Reading a Nanobody Interface on NapD

The surface that this nanobody covers on the chaperone NapD, from Marinobacter, is made mostly of strands, with loops at the edges, and it mixes hydrophobic side chains with acidic ones. Every structure and binding outcome here comes from prediction, and none has been measured.

The target sequence is MPDITDSPEVHIASFIVHFHNAQRDSLERFLKAEADLEVQPSDPPGDGRLVVVCEGPHQGHILDRMDAIEQVPGVLGCSLVYHEVMSAREAEQELISEVISG

The starting nanobody is QVQLQESGGGLVQPGGSLRLSCAASGSTSSIVATGWYRQAPGKQREQVATITKLGLIVYADSVKGRFTISRDNAKNTVYLQMNSLKPEDTAVYYCNAVPLGRLLPFVHSWGQGTQVTVSS

Structure prediction before any mutation:
Amino acid sequence: MPDITDSPEVHIASFIVHFHNAQRDSLERFLKAEADLEVQPSDPPGDGRLVVVCEGPHQGHILDRMDAIEQVPGVLGCSLVYHEVMSAREAEQELISEVISG
Amino acid sequence: QVQLQESGGGLVQPGGSLRLSCAASGSTSSIVATGWYRQAPGKQREQVATITKLGLIVYADSVKGRFTISRDNAKNTVYLQMNSLKPEDTAVYYCNAVPLGRLLPFVHSWGQGTQVTVSS
């Protein structure tokens, strides 16, 4: 029953990594080596923050990656900015009510 | 900015097949997910299939086993192969792209839609 590319859900999240600037190069190398992570350029550069986007098959994957990043030397913490889920079962409750008698 | 152009819709008999294409242009390197949604008259828009940048795929339960999403990165194009089509698959199919958001909520990009009609 392997279902490697098929998933009941897809999770995409962005979060801010706060870090000591002296560790920027090593942190970026760590992040770039991880296939499930995408680093955006910080703005402004050099302010000790990076935006990271992570994808995975469930929320636990996102949380585990944030925790792993927090263990990298020089990282002060991660703050979740946005989290979107695309699910086989999503959105049945989002019926746009144009219950129009007419 | 990402622009999406769908093609491949049309009229087909039950049991038939269609292949939809979604060509992306613009800032395509910033797309983290691409997929298909559909909307029939009087119904809410529903997800059909989504493929992420890394190749994770989700299908709506109603199409699993009949529809296949795939991607050609060289052409910035995502495909939806729709087999064993049923009248309930009749809808406008929309291509959707989720861009890489810096510090803002992801703002989905949508195509104009392509009509798929399954009837005798």

Residues are numbered sequentially along each chain, with no antibody scheme. At the outset, the binder's CDR2 runs beside the target's N-terminal stretch and meets target V10, E38 and E55, while CDR3 lies across target I12, I16 and Y82. Each candidate makes its replacements in the current lead, the best binder so far, and is compared with it.

What happens with V32L+T52Y? Predicted affinity is lower. In the starting binder, V32 of CDR1 rests on target I12, while T52 of CDR2 touches target V10 and hydrogen-bonds to E55. Both new side chains are larger and may crowd the site, but the candidate cannot be placed reliably, so its contacts are unknown.

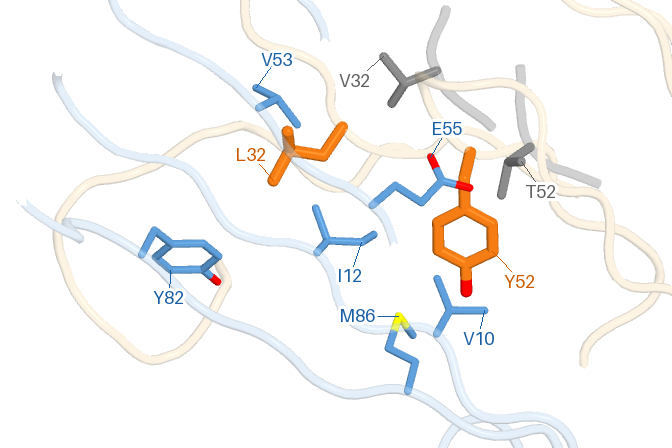
V32L+T52Y near target V10, I12 and E55, with old side chains in gray, new ones in orange and target residues in blue. Each close-up shows one of several predicted models, with close polar atoms joined by dashes; the text follows the consensus of the predictions, so the two can differ.

How does T52V+H108Y fare? It is predicted to be deleterious. Valine has threonine's shape without the hydroxyl that bonds to target E55, and tyrosine displaces the CDR3 histidine that bonds to target E84. Either change could matter, and no trustworthy model of the complex emerges to settle it.

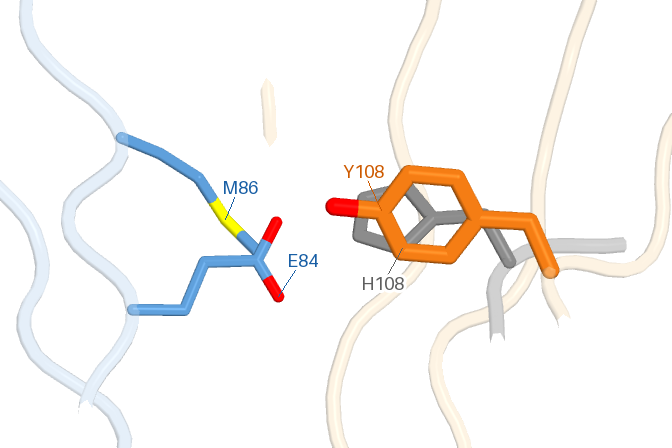
H108Y laid onto the earlier design's pose, beside target E84 and M86.

And T52Y+Y59L? The pair is predicted to be damaging, with the binding mode left uncertain. Binder Y59 only grazes target D6 and A88, so suspicion falls more on exchanging the small, hydrogen-bonded T52 for a ring.

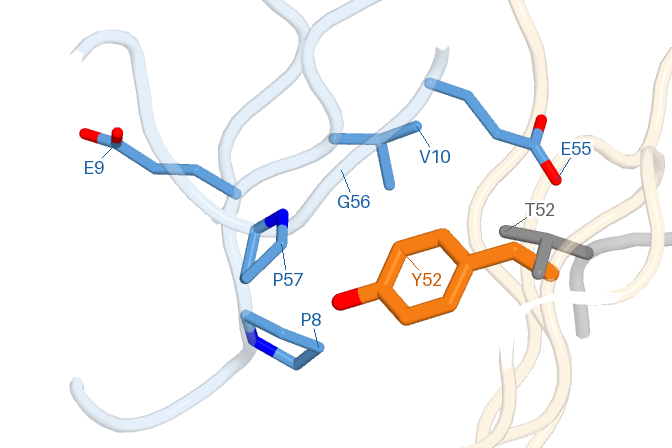
T52Y near target V10, E55 and G56.

What does L54Q+G55N do in CDR2? Predicted affinity is higher, and this becomes the current lead. Binder Q54 gives up leucine's contact with target D36, but keeps the backbone bond to E55 and adds a hydrogen bond to the backbone of A35. Where glycine hardly reached target T5, N55 pairs backbone to backbone with it and leans on I4. Binder L56 also picks up target S7 and V10. The loop seems better seated, though neither replacement can take the credit alone.

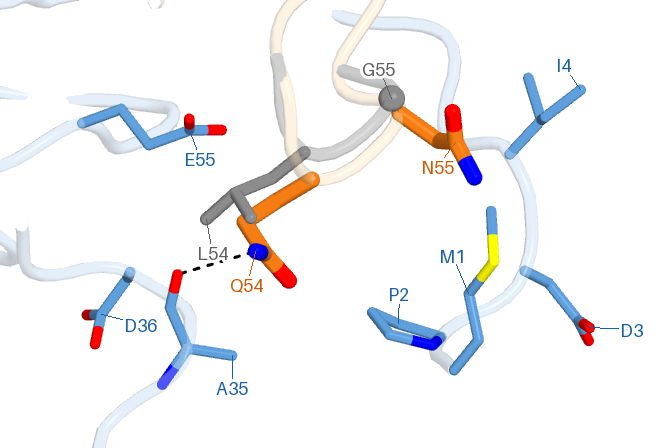
L54Q+G55N with target I4, A35, D36 and E55.

What about T50R+L104I? Predicted affinity is much lower. Binder T50 lies against target M86, and L104 against target V81. A long, charged arginine plausibly suits the methionine poorly, and isoleucine moves a branch closer to the backbone, but the prediction is too uncertain to separate them.

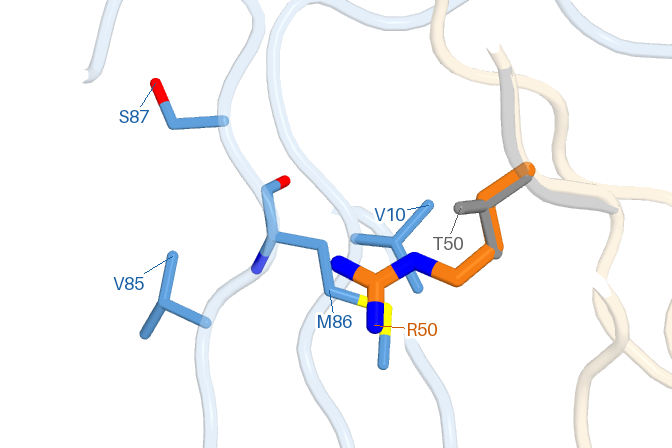
T50R laid onto the earlier design's pose, near target V10 and M86.

Where does T52W+V58M take us? It is predicted to be strongly deleterious, and no dependable complex results. Binder V58 sits among target P8, V10, S87 and A88, and methionine at least keeps that position hydrophobic. Tryptophan at 52 adds great bulk and removes the hydroxyl facing target E55, making it the likelier culprit.

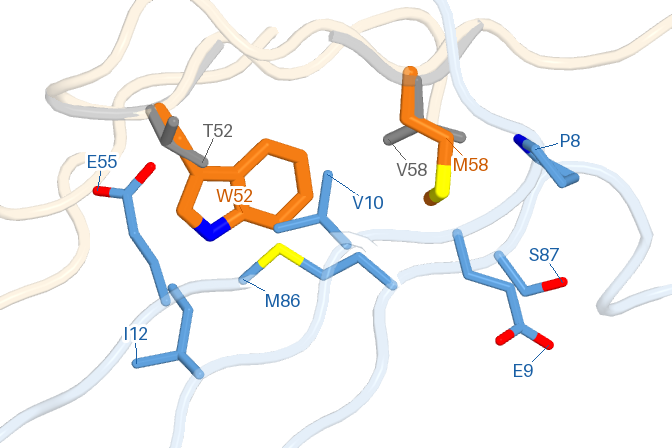
T52W+V58M laid onto the earlier design's pose, among target P8, V10, E55 and S87.

How about T52Y+I57P? Predicted affinity falls sharply, with no clear placement on the target. Binder I57 touches target I4 and makes backbone hydrogen bonds with T5 and S7. Proline has no amide hydrogen to donate, so it could break this pairing, on top of any cost of tyrosine at 52.

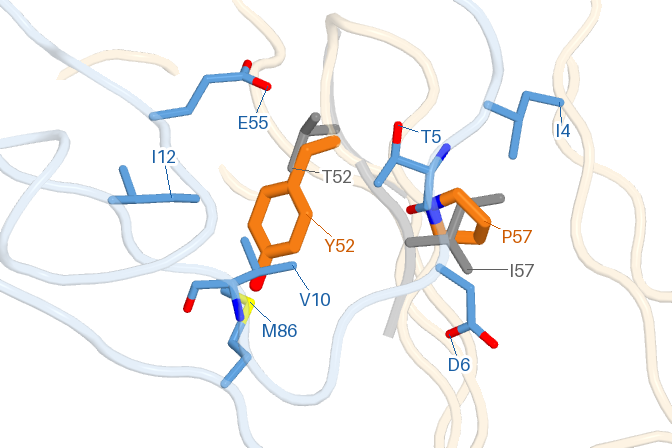
T52Y+I57P laid onto the earlier design's pose, near target T5, V10 and E55.

Does L56I+L104I make a difference? It is predicted to be damaging, and the pose becomes unreliable. Binder L56 fits among target T5, S7, V10, G56 and P57, while L104 meets target V81. Isoleucine is as large and as hydrophobic as leucine, which suggests that shape matters at one or both sites.

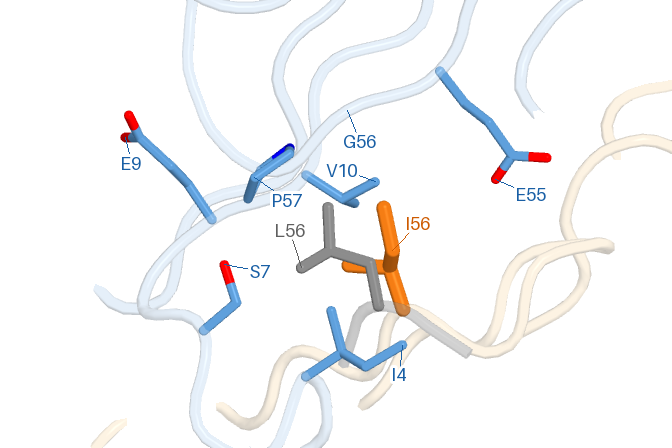
L56I near target S7, V10, G56 and P57.

What follows from L56N+L100Y? Predicted affinity is far lower. Asparagine puts a polar amide where binder L56 covered target V10 and P57, and tyrosine enlarges the CDR3 residue lying on target E38, Q40 and V53. Lost hydrophobic contact and crowding are both possible, but there is no reliable structure to check.

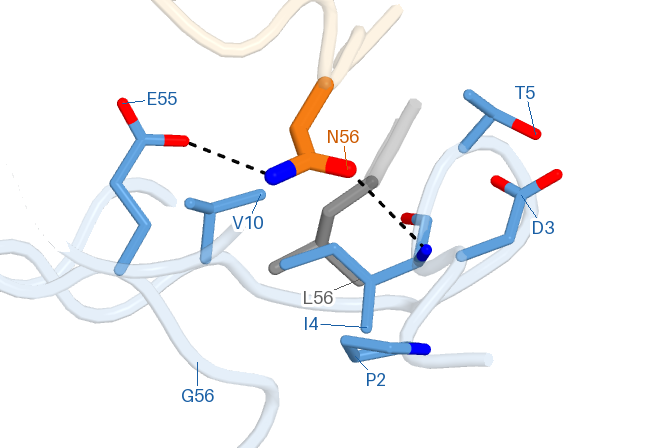
L56N near target T5, V10 and G56.

What should we expect of T50W+N55M? It is predicted to be deleterious, again without a credible pose. Tryptophan may be too big where binder T50 meets target M86. Methionine at 55 could in principle keep the backbone bond to target T5, but it adopts tight-turn conformations less readily than asparagine or glycine.

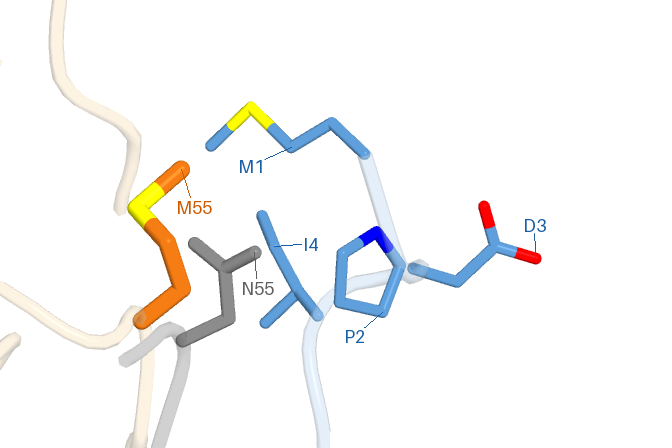
N55M beside target M1, P2, D3 and I4.

What comes of V58L+P105I? This pair is predicted to be beneficial and becomes the current lead. Binder L58 keeps valine's partners and also reaches target M86. I105 rests on target Y82 as proline did, while neighbouring L104 gains a backbone bond to target S14 and contacts with I16 and V51. Removing proline may let CDR3 settle, although the replacements are not tested apart. The gain comes despite lost hydrogen bonds from binder Q47 and Q54 to target S87 and A35.

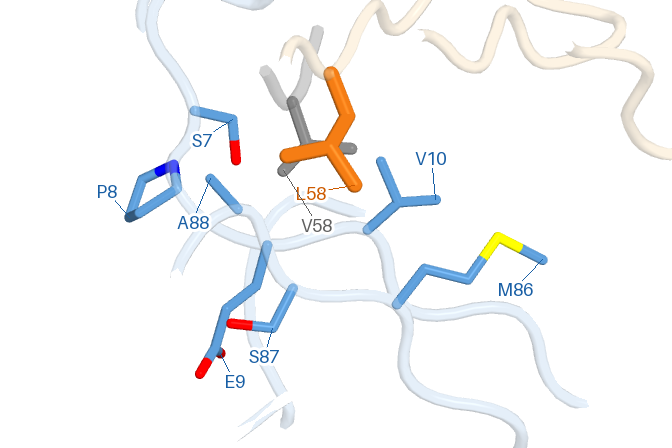
V58L among target P8, V10, M86, S87 and A88.

How does the new lead respond to L104I+I105G? Predicted affinity drops steeply. Binder I104 retains leucine's bond to target S14 and its contacts with I16, V51 and V81, but G105 all but loses target Y82. Uncovering that ring and loosening the loop probably account for much of the drop.

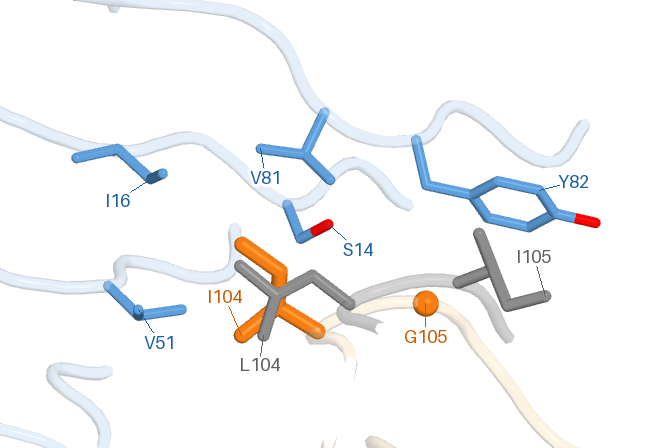
L104I+I105G with target S14, I16, V51, V81 and Y82.

And with Q54R+F106H? The combination is predicted to be damaging. Binder R54 adds a salt bridge to target E38 and a hydrogen bond to the A35 backbone. But where F106 spanned target I12, A13, S14, V53 and Y82, the smaller, more polar histidine keeps only Y82. Binder L104 also loses its bond to target S14, and I105 its contact with Y82. The weakened CDR3 apparently outweighs the new charge pair.

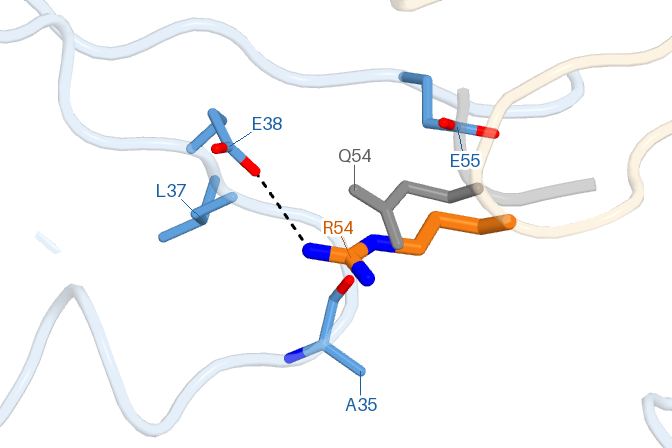
Q54R near target A35, E38 and E55.

What is the effect of L104G+F106M? Predicted affinity is lower. Binder G104 still bonds to target S14 through its backbone, but has no side chain for I16, V51 and V81. M106 holds target I12, V53 and Y82 while letting go of A13 and S14. Backbone bonding seems to be no substitute for hydrophobic coverage here.

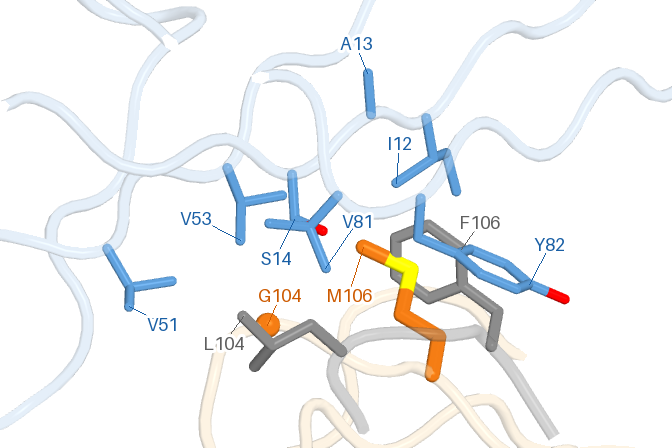
L104G+F106M with target I12, S14, V51, V53, V81 and Y82.

How does T52R+K53R turn out? It is predicted to be highly deleterious, and the binder cannot be positioned with confidence. Arginine at 53 preserves the charge with which lysine pairs with target E38. Arginine at 52 might seem to complement target E55, but it is probably too long for the space threonine occupies beside V10.

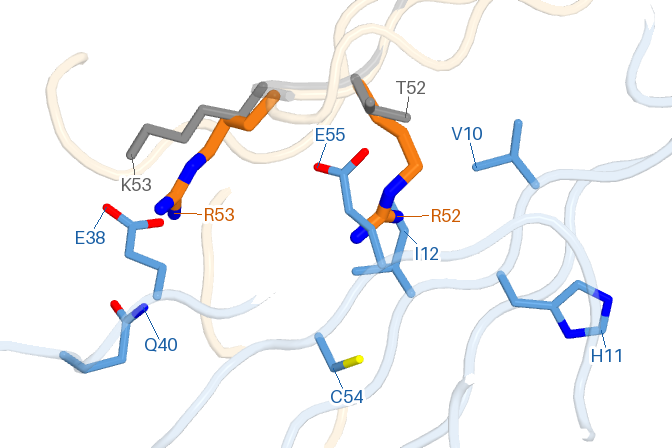
T52R+K53R laid onto the earlier design's pose, near target V10, E38 and E55.

What does V32F+Q54L bring? It is predicted to be advantageous, and it takes over as the current lead. Binder V32 touched only target I12, whereas F32 extends to E38, Q40 and V53 as well. Position 54 returns to leucine, trading target A35 for D36 and L37 and keeping its backbone bond to E55. Binder A33 also gains target M86. The ring plausibly fills open space, but its share is not isolated. Since glutamine and leucine at 54 each appear in a predicted gain, neither is clearly preferred.

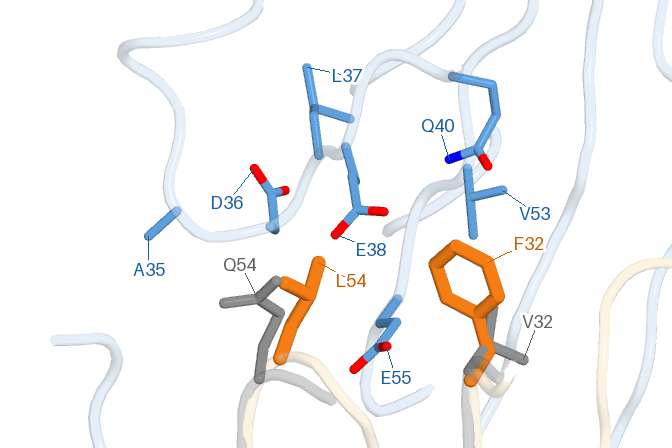
V32F+Q54L with target D36, L37, E38, Q40, V53 and E55.

What about L56R+L104M? Predicted affinity goes down. Binder R56 forms a salt bridge with target E55 and touches S7 and V10, but leaves G56, and binder K64 gains a salt bridge to target D6. M104 keeps all of leucine's partners. Binder L54 and L58 slip off target L37 and P8, respectively, so the added charge pairs may come at the price of a poorer CDR2 fit.

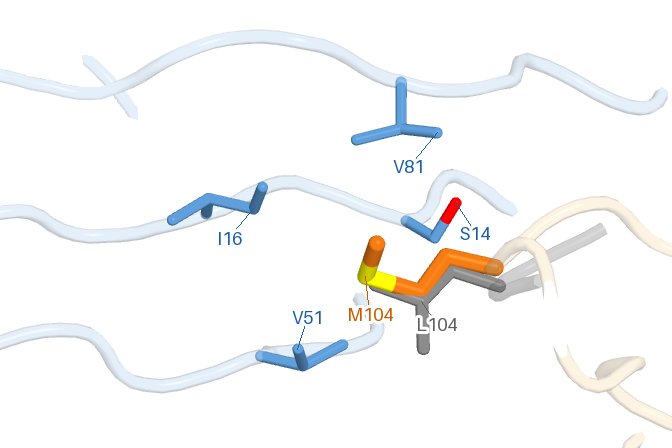
L104M with target S14, I16, V51 and V81.

How does T52S+L104M compare? It is predicted to be deleterious. Binder S52 keeps the hydrogen bond to target E55 but, lacking threonine's methyl group, no longer nestles against V10 and E55. M104 again matches leucine's contacts. The missing methyl is the visible difference, although a cost from methionine cannot be excluded.

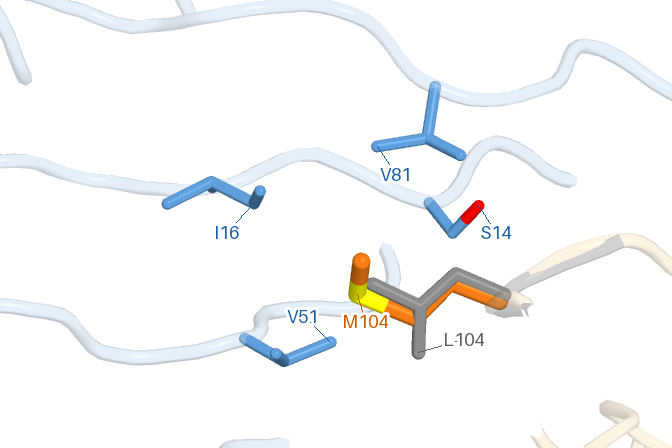
L104M beside target S14, I16, V51 and V81.

And T52S+L56R together? Predicted affinity is much lower, and the model of the complex is no longer dependable. Binder T52 and L56 both lie against target V10 and E55, so shrinking one while charging the other may undermine the same patch from both sides.

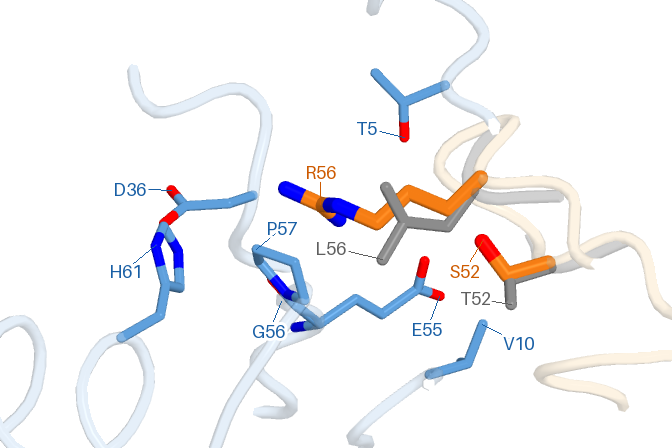
T52S+L56R laid onto the earlier design's pose, near target V10, E55 and G56.

The best design overall is the lead produced by V32F+Q54L. It differs from the start by V32F+G55N+V58L+P105I, its interface is confidently modelled, and its predicted affinity is far higher.

Its sequence is QVQLQESGGGLVQPGGSLRLSCAASGSTSSIFATGWYRQAPGKQREQVATITKLNLILYADSVKGRFTISRDNAKNTVYLQMNSLKPEDTAVYYCNAVPLGRLLIFVHSWGQGTQVTVSS

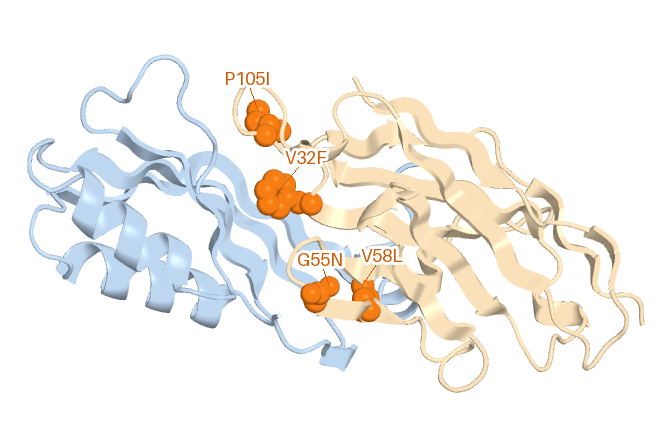
The whole final complex, with the target in pale blue, the binder in pale orange and side chains that differ from the start as orange spheres.

What, then, does NapD want from a binder? Bearing in mind that replacements always came in pairs, the predictions favor broad hydrophobic coverage of its strands. That means phenylalanine at binder positions 32 and 106 over target I12 and V53, leucine at 104 against target I16, V51 and V81, and isoleucine at 105 on target Y82. In CDR2, they favor leucine at 56 and 58 around target V10, and threonine at 52, which offers both a methyl for V10 and a hydroxyl for E55. The best design also keeps binder K53 paired with target E38, H108 bonded to target E84, and the backbone of 54 bonded to target E55.

The predictions argue against bulky residues at binder position 50, any of the tested departures from threonine at 52, proline at 57, and glycine at 104 or 105. They also discourage trading close hydrophobic contact for charge: although this surface is acidic, no candidate that adds an arginine is predicted to bind better.